# Designing a minibinder against a Heliorestis nuclease domain

The target is the Phage-Barnase-EndoU-ColicinE5/D-RelE like nuclease 3 domain-containing protein from Heliorestis, possibly just one domain of it.

Target sequence: MKKRIFDPSSRDIQIVGELDLEKVKSLVGVQFPEATVYIYPGAIKHIKKKHADIFETHYFFIPEIIVAPDYIGKNPKEPASIELYKRLNPTLLVAVKLSPKGYLHLSSFYDLDNAEHKIQKRLRTGRIVPYK

Starting binder: NAEGYSKEELKELLSEGIKEIEKAEPLALSELAASLNSEEFKIFSMVMSARRKSKKLGIAVPELDISKEDLVKMVNNPEAFKKFNKKLQ

Co-folded model of the target and the binder:
């Protein structure tokens, strides 16, 4: 399993990982056209603006979350988006969206408030499942 | 072996290790994280959580309320700590 090296100060488009498309389809019923997940400089800027403290201390965990999350799910209101959860103290969430041009990109990165309560609720409702 | 150290000594060792992490280039931290096995990765996340808590509360790492058990885990045997804290080698 290949882990990517994420450079938080790069101005280039970067690859942060590759999804296991068969597992994603099996677990959440989404067929993506490509496995590669990109991060754009604008997403880094947005994350730094909204979630500066967690980004400053945990940005280098992003590739691990992409390839080895603990849970995966969909936001019911965003069918072209998946959510990847990793318990890394705190629990971290990476959102991945499919662009109109067919490229997957990281759209959000943040720590999950009240994570254990939310995880149990989302498991119970089927919003997320264990990443097996 | 860090089990023979006092809680205060362990906090100082953790503080020194975090100072070395703070001096590291961002890309070097990403390279380190990619090299860690699953257990080392979780321990590294504990170290970074301690750093984050220190920054959020505005207090020094030795001032944090961390159990001796957790301090021993963070100071003993993590690749990140061995690389950036030569006192543990």
């Amino acid at each position: 399993m290949k882990k990517r090296i994420f450079d938080p100060s790069s101005r280039d488009i970067q690859i942060v990982g590759e999804l296991d498309l068969e597992k994603v389809k099996s677990l959440v019923g989404v067929q993506f056209p490509e496995a590669t997940v990109y991060i754009y400089p604008g997403a880094i800027k947005h994350i730094k603006k909204k979630h500066a403290d967690i980004f400053e201390t945990h940005y280098f965990f992003i590739p691990e979350i992409i390839v080895a999350p603990d849970y995966i799910g969909k936001n019911p209101k965003e069918p072209a988006s998946i959510e990847l959860y990793k318990r890394l103290n705190p629990t971290l969430l990476v959102a991945v969206k499919l662009s109109p041009k067919g490229y997957l990109h990281l759209s959000s990165f943040y720590d999950l408030d009240n994570a254990e309560h939310k995880i149990q609720k989302r498991l119970r409702t089927g919003r997320i499942v264990p990443y097996k | 072996n860090a089990e023979g150290y006092s809680k205060e000594e362990l906090k100082e060792l953790l503080s020194e290790g975090i100072k070395e992490i703070e001096k590291a280039e961002p890309l070097a931290l990403s390279e380190l994280a990619a090299s860690l096995n699953s257990e080392e990765f979780k321990i590294f996340s504990m170290v970074m959580s301690a750093r984050r808590k220190s920054k959020k509360l505005g207090i020094a790492v030795p001032e944090l309320d961390i159990s001796k058990e957790d301090l021993v885990k963070m100071v003993n045997n993590p690749e990140a700590f061995k690389k950036f804290n030569k006192k543990l080698q």

Every structure here is a computer model, and every effect on binding is predicted from those models rather than measured.

1. Binder Leu29, in helix 2, rests against the target's Phe60. Does L29M bring a gain, a loss or no change? A predicted loss. The variant has no reliable binding pose, so its contacts are unknown. Branched leucine may fit the aromatic ring better than flexible methionine does.

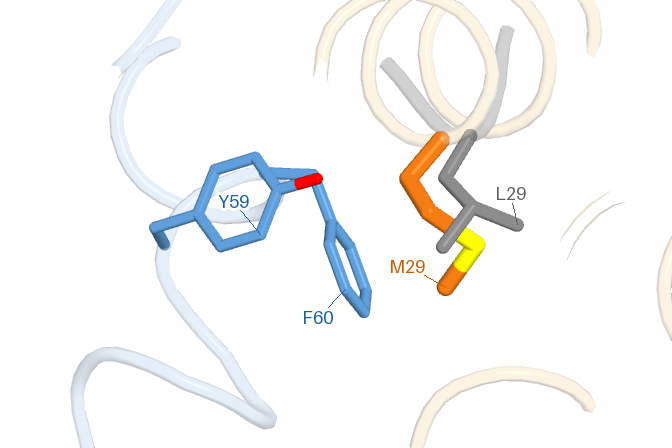
L29M beside target Tyr59 and Phe60, with the old side chain gray, the new one orange and target residues blue. Dashes in these pictures mark polar contacts in a single prediction; a bond that most other predictions lack is treated as absent in the text.

2. Binder Lys56, in helix 3, only grazes target Asp53. Is K56G affinity-enhancing, affinity-reducing or neutral? Strongly affinity-reducing, by prediction, with no dependable pose. So faint a contact hardly explains this, but glycine may destabilize the helix.

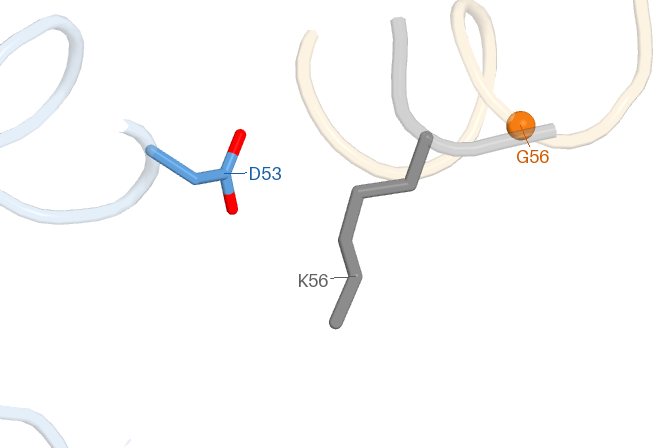
K56G near target Asp53.

3. Binder Phe44, in helix 3, lies against target Phe60 and Phe61. Could F44L weaken the interaction? Yes, it likely weakens it greatly. The model cannot place this variant with confidence. Leucine is hydrophobic too, but probably lacks the broad face needed to cover two rings.

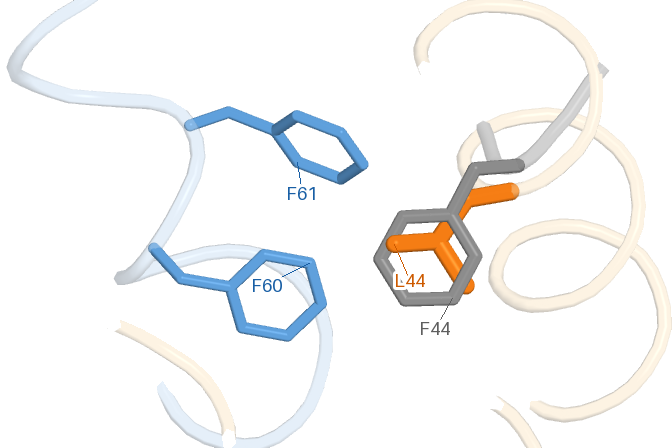
F44L with target Phe60 and Phe61.

4. Binder Ser45, in helix 3, touches target Phe61 and Leu88 and hydrogen-bonds to the Leu88 backbone. Gain, loss or no change from S45K? A large predicted loss, with no clear pose. A long, charged side chain may find no room among these hydrophobic neighbors.

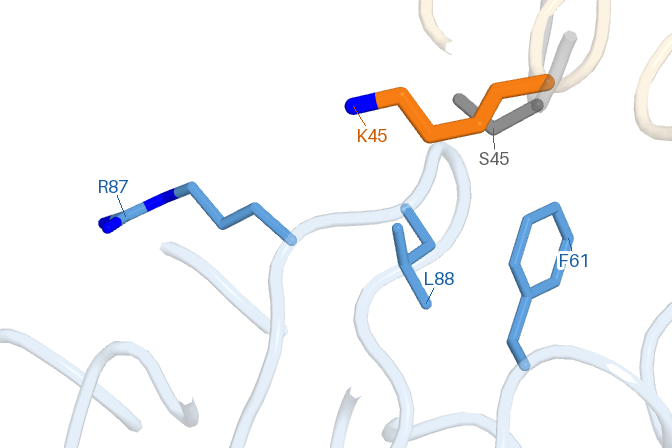
S45K with target Phe61, Arg87 and Leu88.

5. Binder Arg52, in helix 3, forms salt bridges with target Asp53 and Asp111 and touches Ile54 and Thr57. How should we categorize R52Y? As strongly affinity-enhancing in the model, making this the best design so far. Tyrosine keeps contact with Asp53, Ile54 and Thr57, adds His58 and Pro90, and hydrogen-bonds to Asp111. Broad ring packing with a polar tip seems to outweigh the salt bridges. Elsewhere, binder Met48 gains contact with target Phe61 and binder Lys55 with Asp53 and Glu56, while binder Phe41 and Ser45 stop packing against Leu88.

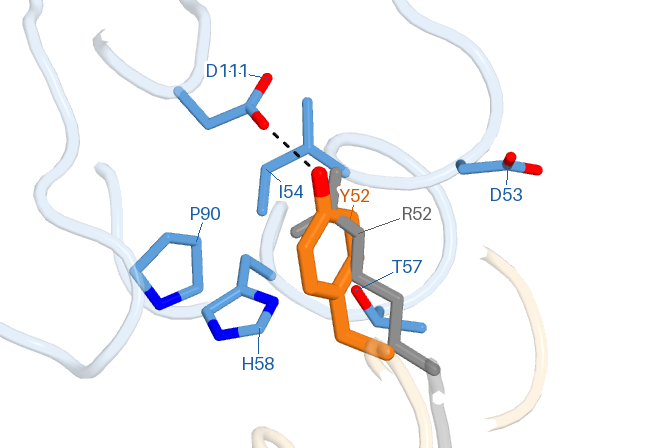
R52Y among target Asp53, Ile54, Thr57, His58, Pro90 and Asp111.

6. The binder's new Tyr52 spans that target patch, from Asp53 to Pro90 and Asp111. Could Y52K weaken the interaction? Yes, the predicted drop is large. Lysine restores both salt bridges but loses His58 and Pro90, and binder Met48 parts from target Phe61. As with arginine, charge pairing appears a poor substitute for the ring.

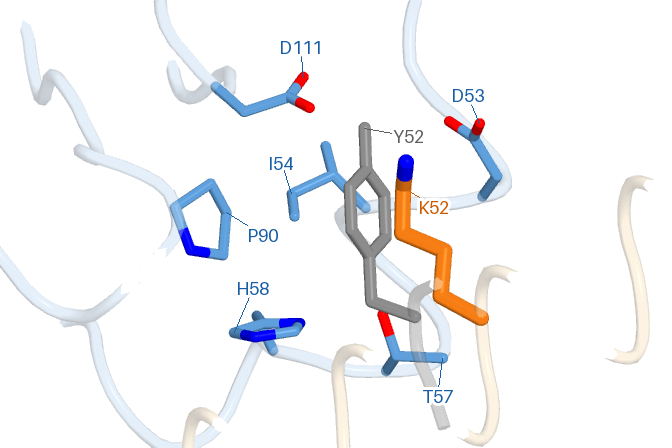
Y52K among target Asp53, Ile54, Thr57, His58, Pro90 and Asp111.

7. Binder Phe41, in helix 3, sits against target Phe61 and Glu64. Is F41R a gain, a loss or no change? A large predicted loss, without a trustworthy pose. Arginine could in principle pair with Glu64, but aromatic packing on Phe61 probably matters more.

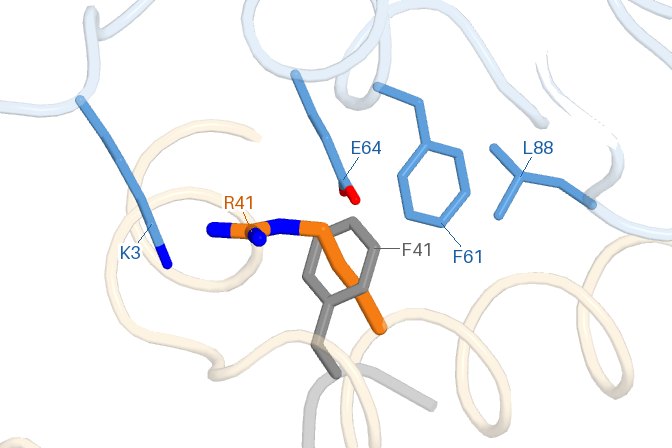
F41R with target Lys3, Phe61, Glu64 and Leu88.

8. Binder Met48, in helix 3, nestles against target Phe60 and Phe61. Does M48W enhance affinity, reduce it or leave it alone? The model has it falling sharply. Tryptophan keeps both contacts, adds target His58 and hydrogen-bonds to the Thr57 backbone. However, binder Arg51 loses its Glu56 salt bridge and Thr57 contact, and binder Tyr52 leaves Asp53. The bulky ring may displace its neighbors, a cost that new contacts with target Lys3 and Asn89 apparently do not repay.

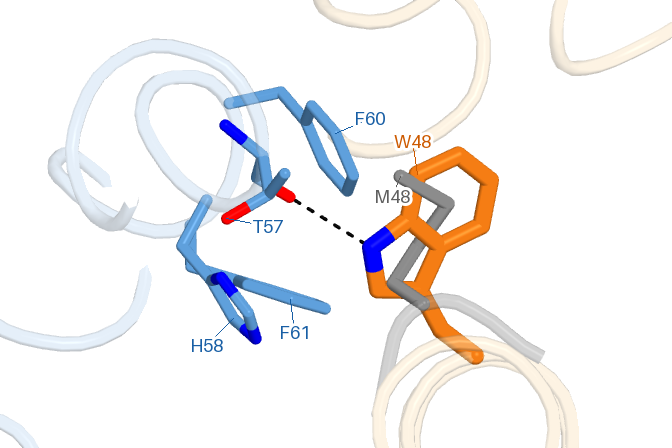
M48W with target Thr57, His58, Phe60 and Phe61.

9. In the best design so far, binder Leu29 touches both Tyr59 and Phe60 of the target. Could L29K weaken binding? Yes, it is expected to weaken it greatly, and no settled pose emerges. Together with the methionine result, this suggests the spot prefers a compact hydrophobic side chain to a long, flexible one.

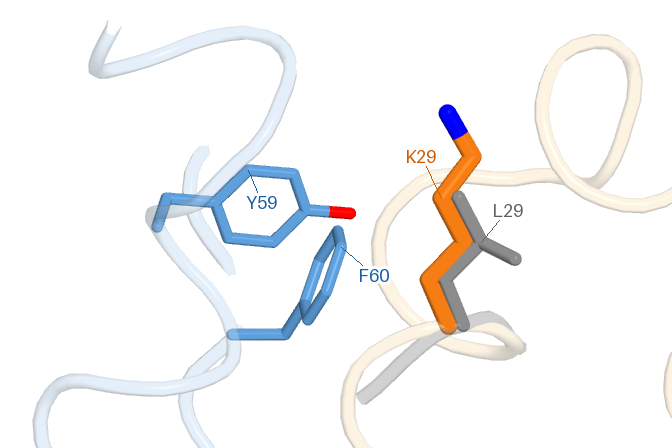
L29K beside target Tyr59 and Phe60.

10. Binder Leu27, in helix 2, leans on target Asp7. Gain, loss or no change from L27K? A large predicted loss. Lysine touches target Ile5 and Asp7 but forms no salt bridge. Farther off, binder Lys56 pairs with target Asp111 and binder Lys55 leaves Asp53. These shifts do not readily explain the size of the drop.

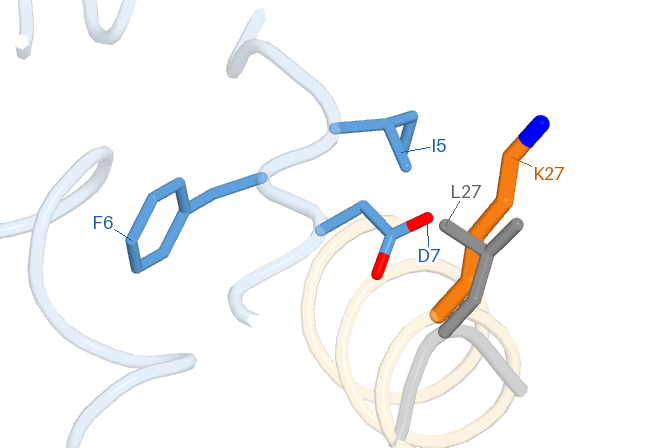
L27K with target Ile5, Phe6 and Asp7.

11. Binder Lys55, in helix 3, touches target Asp53, Glu56 and Thr57, forming a salt bridge with Glu56. Is K55R affinity-enhancing, affinity-reducing or neutral? Affinity-enhancing, by prediction, so it joins R52Y in the best design so far. Arginine still touches Asp53 and Glu56, lets go of Thr57 and moves the salt bridge to Asp53. Its broad charged tip may better suit this aspartate, which lost a charged partner with R52Y.

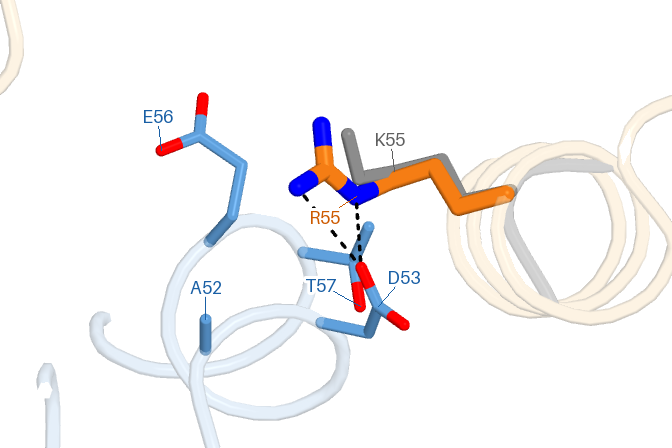
K55R with target Ala52, Asp53, Glu56 and Thr57.

12. Binder Ser30, in helix 2, hydrogen-bonds to the backbone of target Phe6. Could S30W weaken the interaction? Yes, likely by a lot, and the pose becomes uncertain. Tryptophan removes the hydroxyl and is probably too large to sit so near the target's backbone.

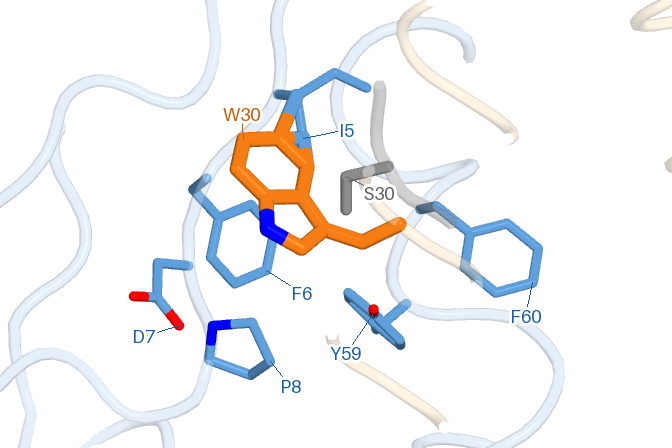
S30W with target Ile5, Phe6, Asp7, Pro8, Tyr59 and Phe60.

13. With Arg55 in place, binder Phe41 still contacts target Phe61 and Glu64. Does F41R now bring a gain, a loss or no change? A large predicted loss again, with no reliable pose. The repeat supports the idea that this position needs its hydrophobic ring.

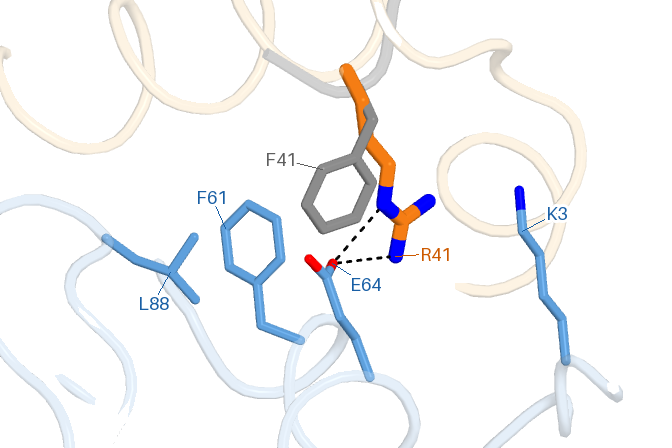
F41R in the Arg55 design, with target Lys3, Phe61, Glu64 and Leu88.

14. Binder Tyr52 touches target Asp53, Ile54, Thr57, His58 and Pro90 and hydrogen-bonds to Asp111. Which category fits Y52M? Strongly affinity-reducing, according to the model. Methionine holds on to Ile54, Thr57, His58 and Pro90 but loses both aspartates, although binder Lys56 picks up a salt bridge to Asp111. Of the four residues tried, only tyrosine combines the wider packing with a polar bond, which may explain its lead.

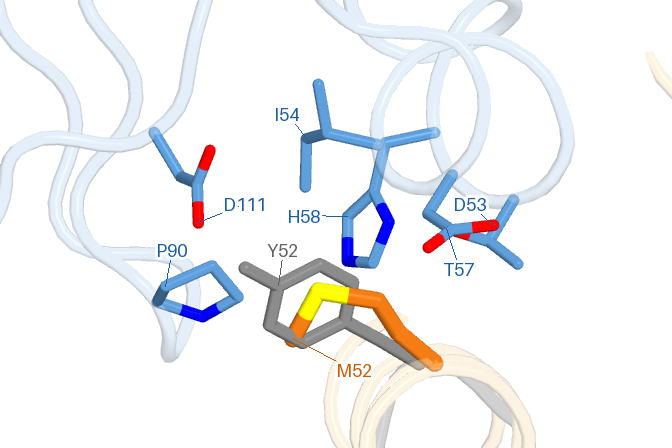
Y52M among target Asp53, Ile54, Thr57, His58, Pro90 and Asp111.

15. Binder Glu31, in helix 2, rests on target Ile5. Could E31Q weaken the interaction? Yes, it likely does. Glutamine makes the same contact, so packing offers no explanation. The negative charge may help at longer range.

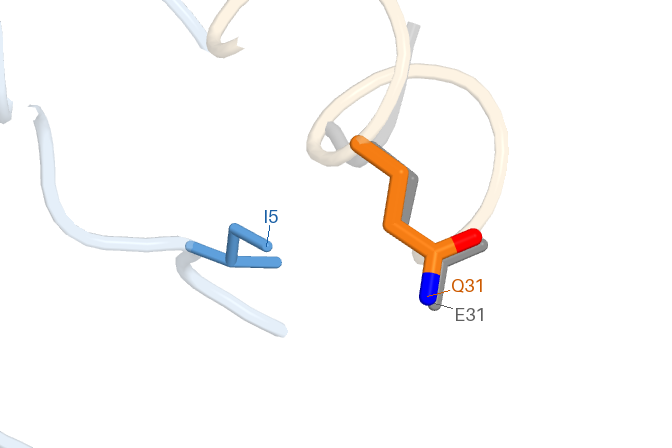
E31Q beside target Ile5.

16. Binder Asn85, in helix 5, has no lasting contact with the target. Gain, loss or no change from N85F? A large predicted loss. Phenylalanine does not engage the target either. Binder Phe41 regains target Leu88, and binder Ser49 trades a hydrogen bond to the Leu88 backbone for one to Asn89. The cause is unclear, though it may lie in the binder's own fold.

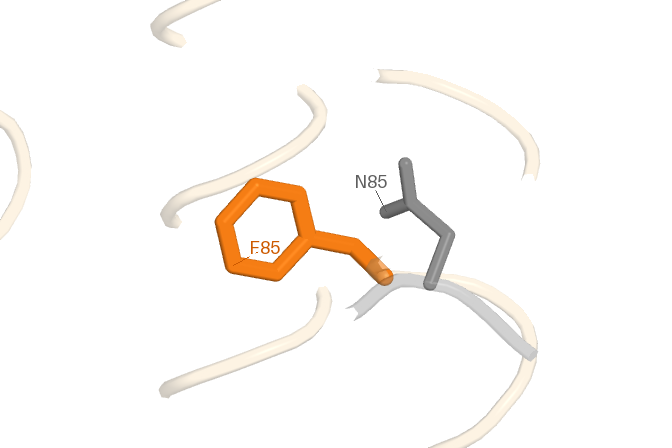
N85F, with no target residue close enough to draw.

The best design overall carries R52Y and K55R. It has a confidently modelled interface and is predicted to bind far better than the starting binder.

Final sequence: NAEGYSKEELKELLSEGIKEIEKAEPLALSELAASLNSEEFKIFSMVMSARYKSRKLGIAVPELDISKEDLVKMVNNPEAFKKFNKKLQ

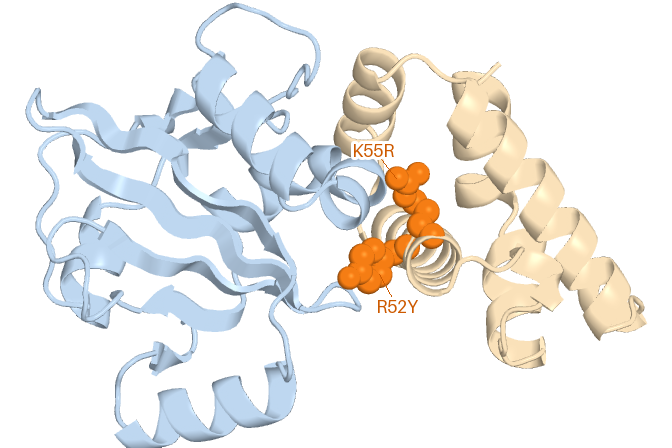
The final complex, with the target pale blue, the binder pale orange and the mutated side chains as orange spheres.

So what does this target want? The predictions favor snug hydrophobic cover for its Phe60 and Phe61, supplied by binder Leu29, Phe41, Phe44 and Met48. Next to that core, they favor tyrosine at binder position 52, packing as far as target His58 and Pro90 while hydrogen-bonding to Asp111. Positive charge looks useful at the acidic edge, where binder Arg55 pairs with target Asp53 and the untested Arg51 with Glu56.

The models also prefer small serines at binder positions 30 and 45, with Leu27 and Glu31 kept along the target's N-terminal loop. They argue against charging the hydrophobic positions, shrinking Phe44, forcing tryptophan in at 30 or 48, or putting glycine at 56 in helix 3. Even a residue away from the interface, such as binder Asn85, can be costly to change.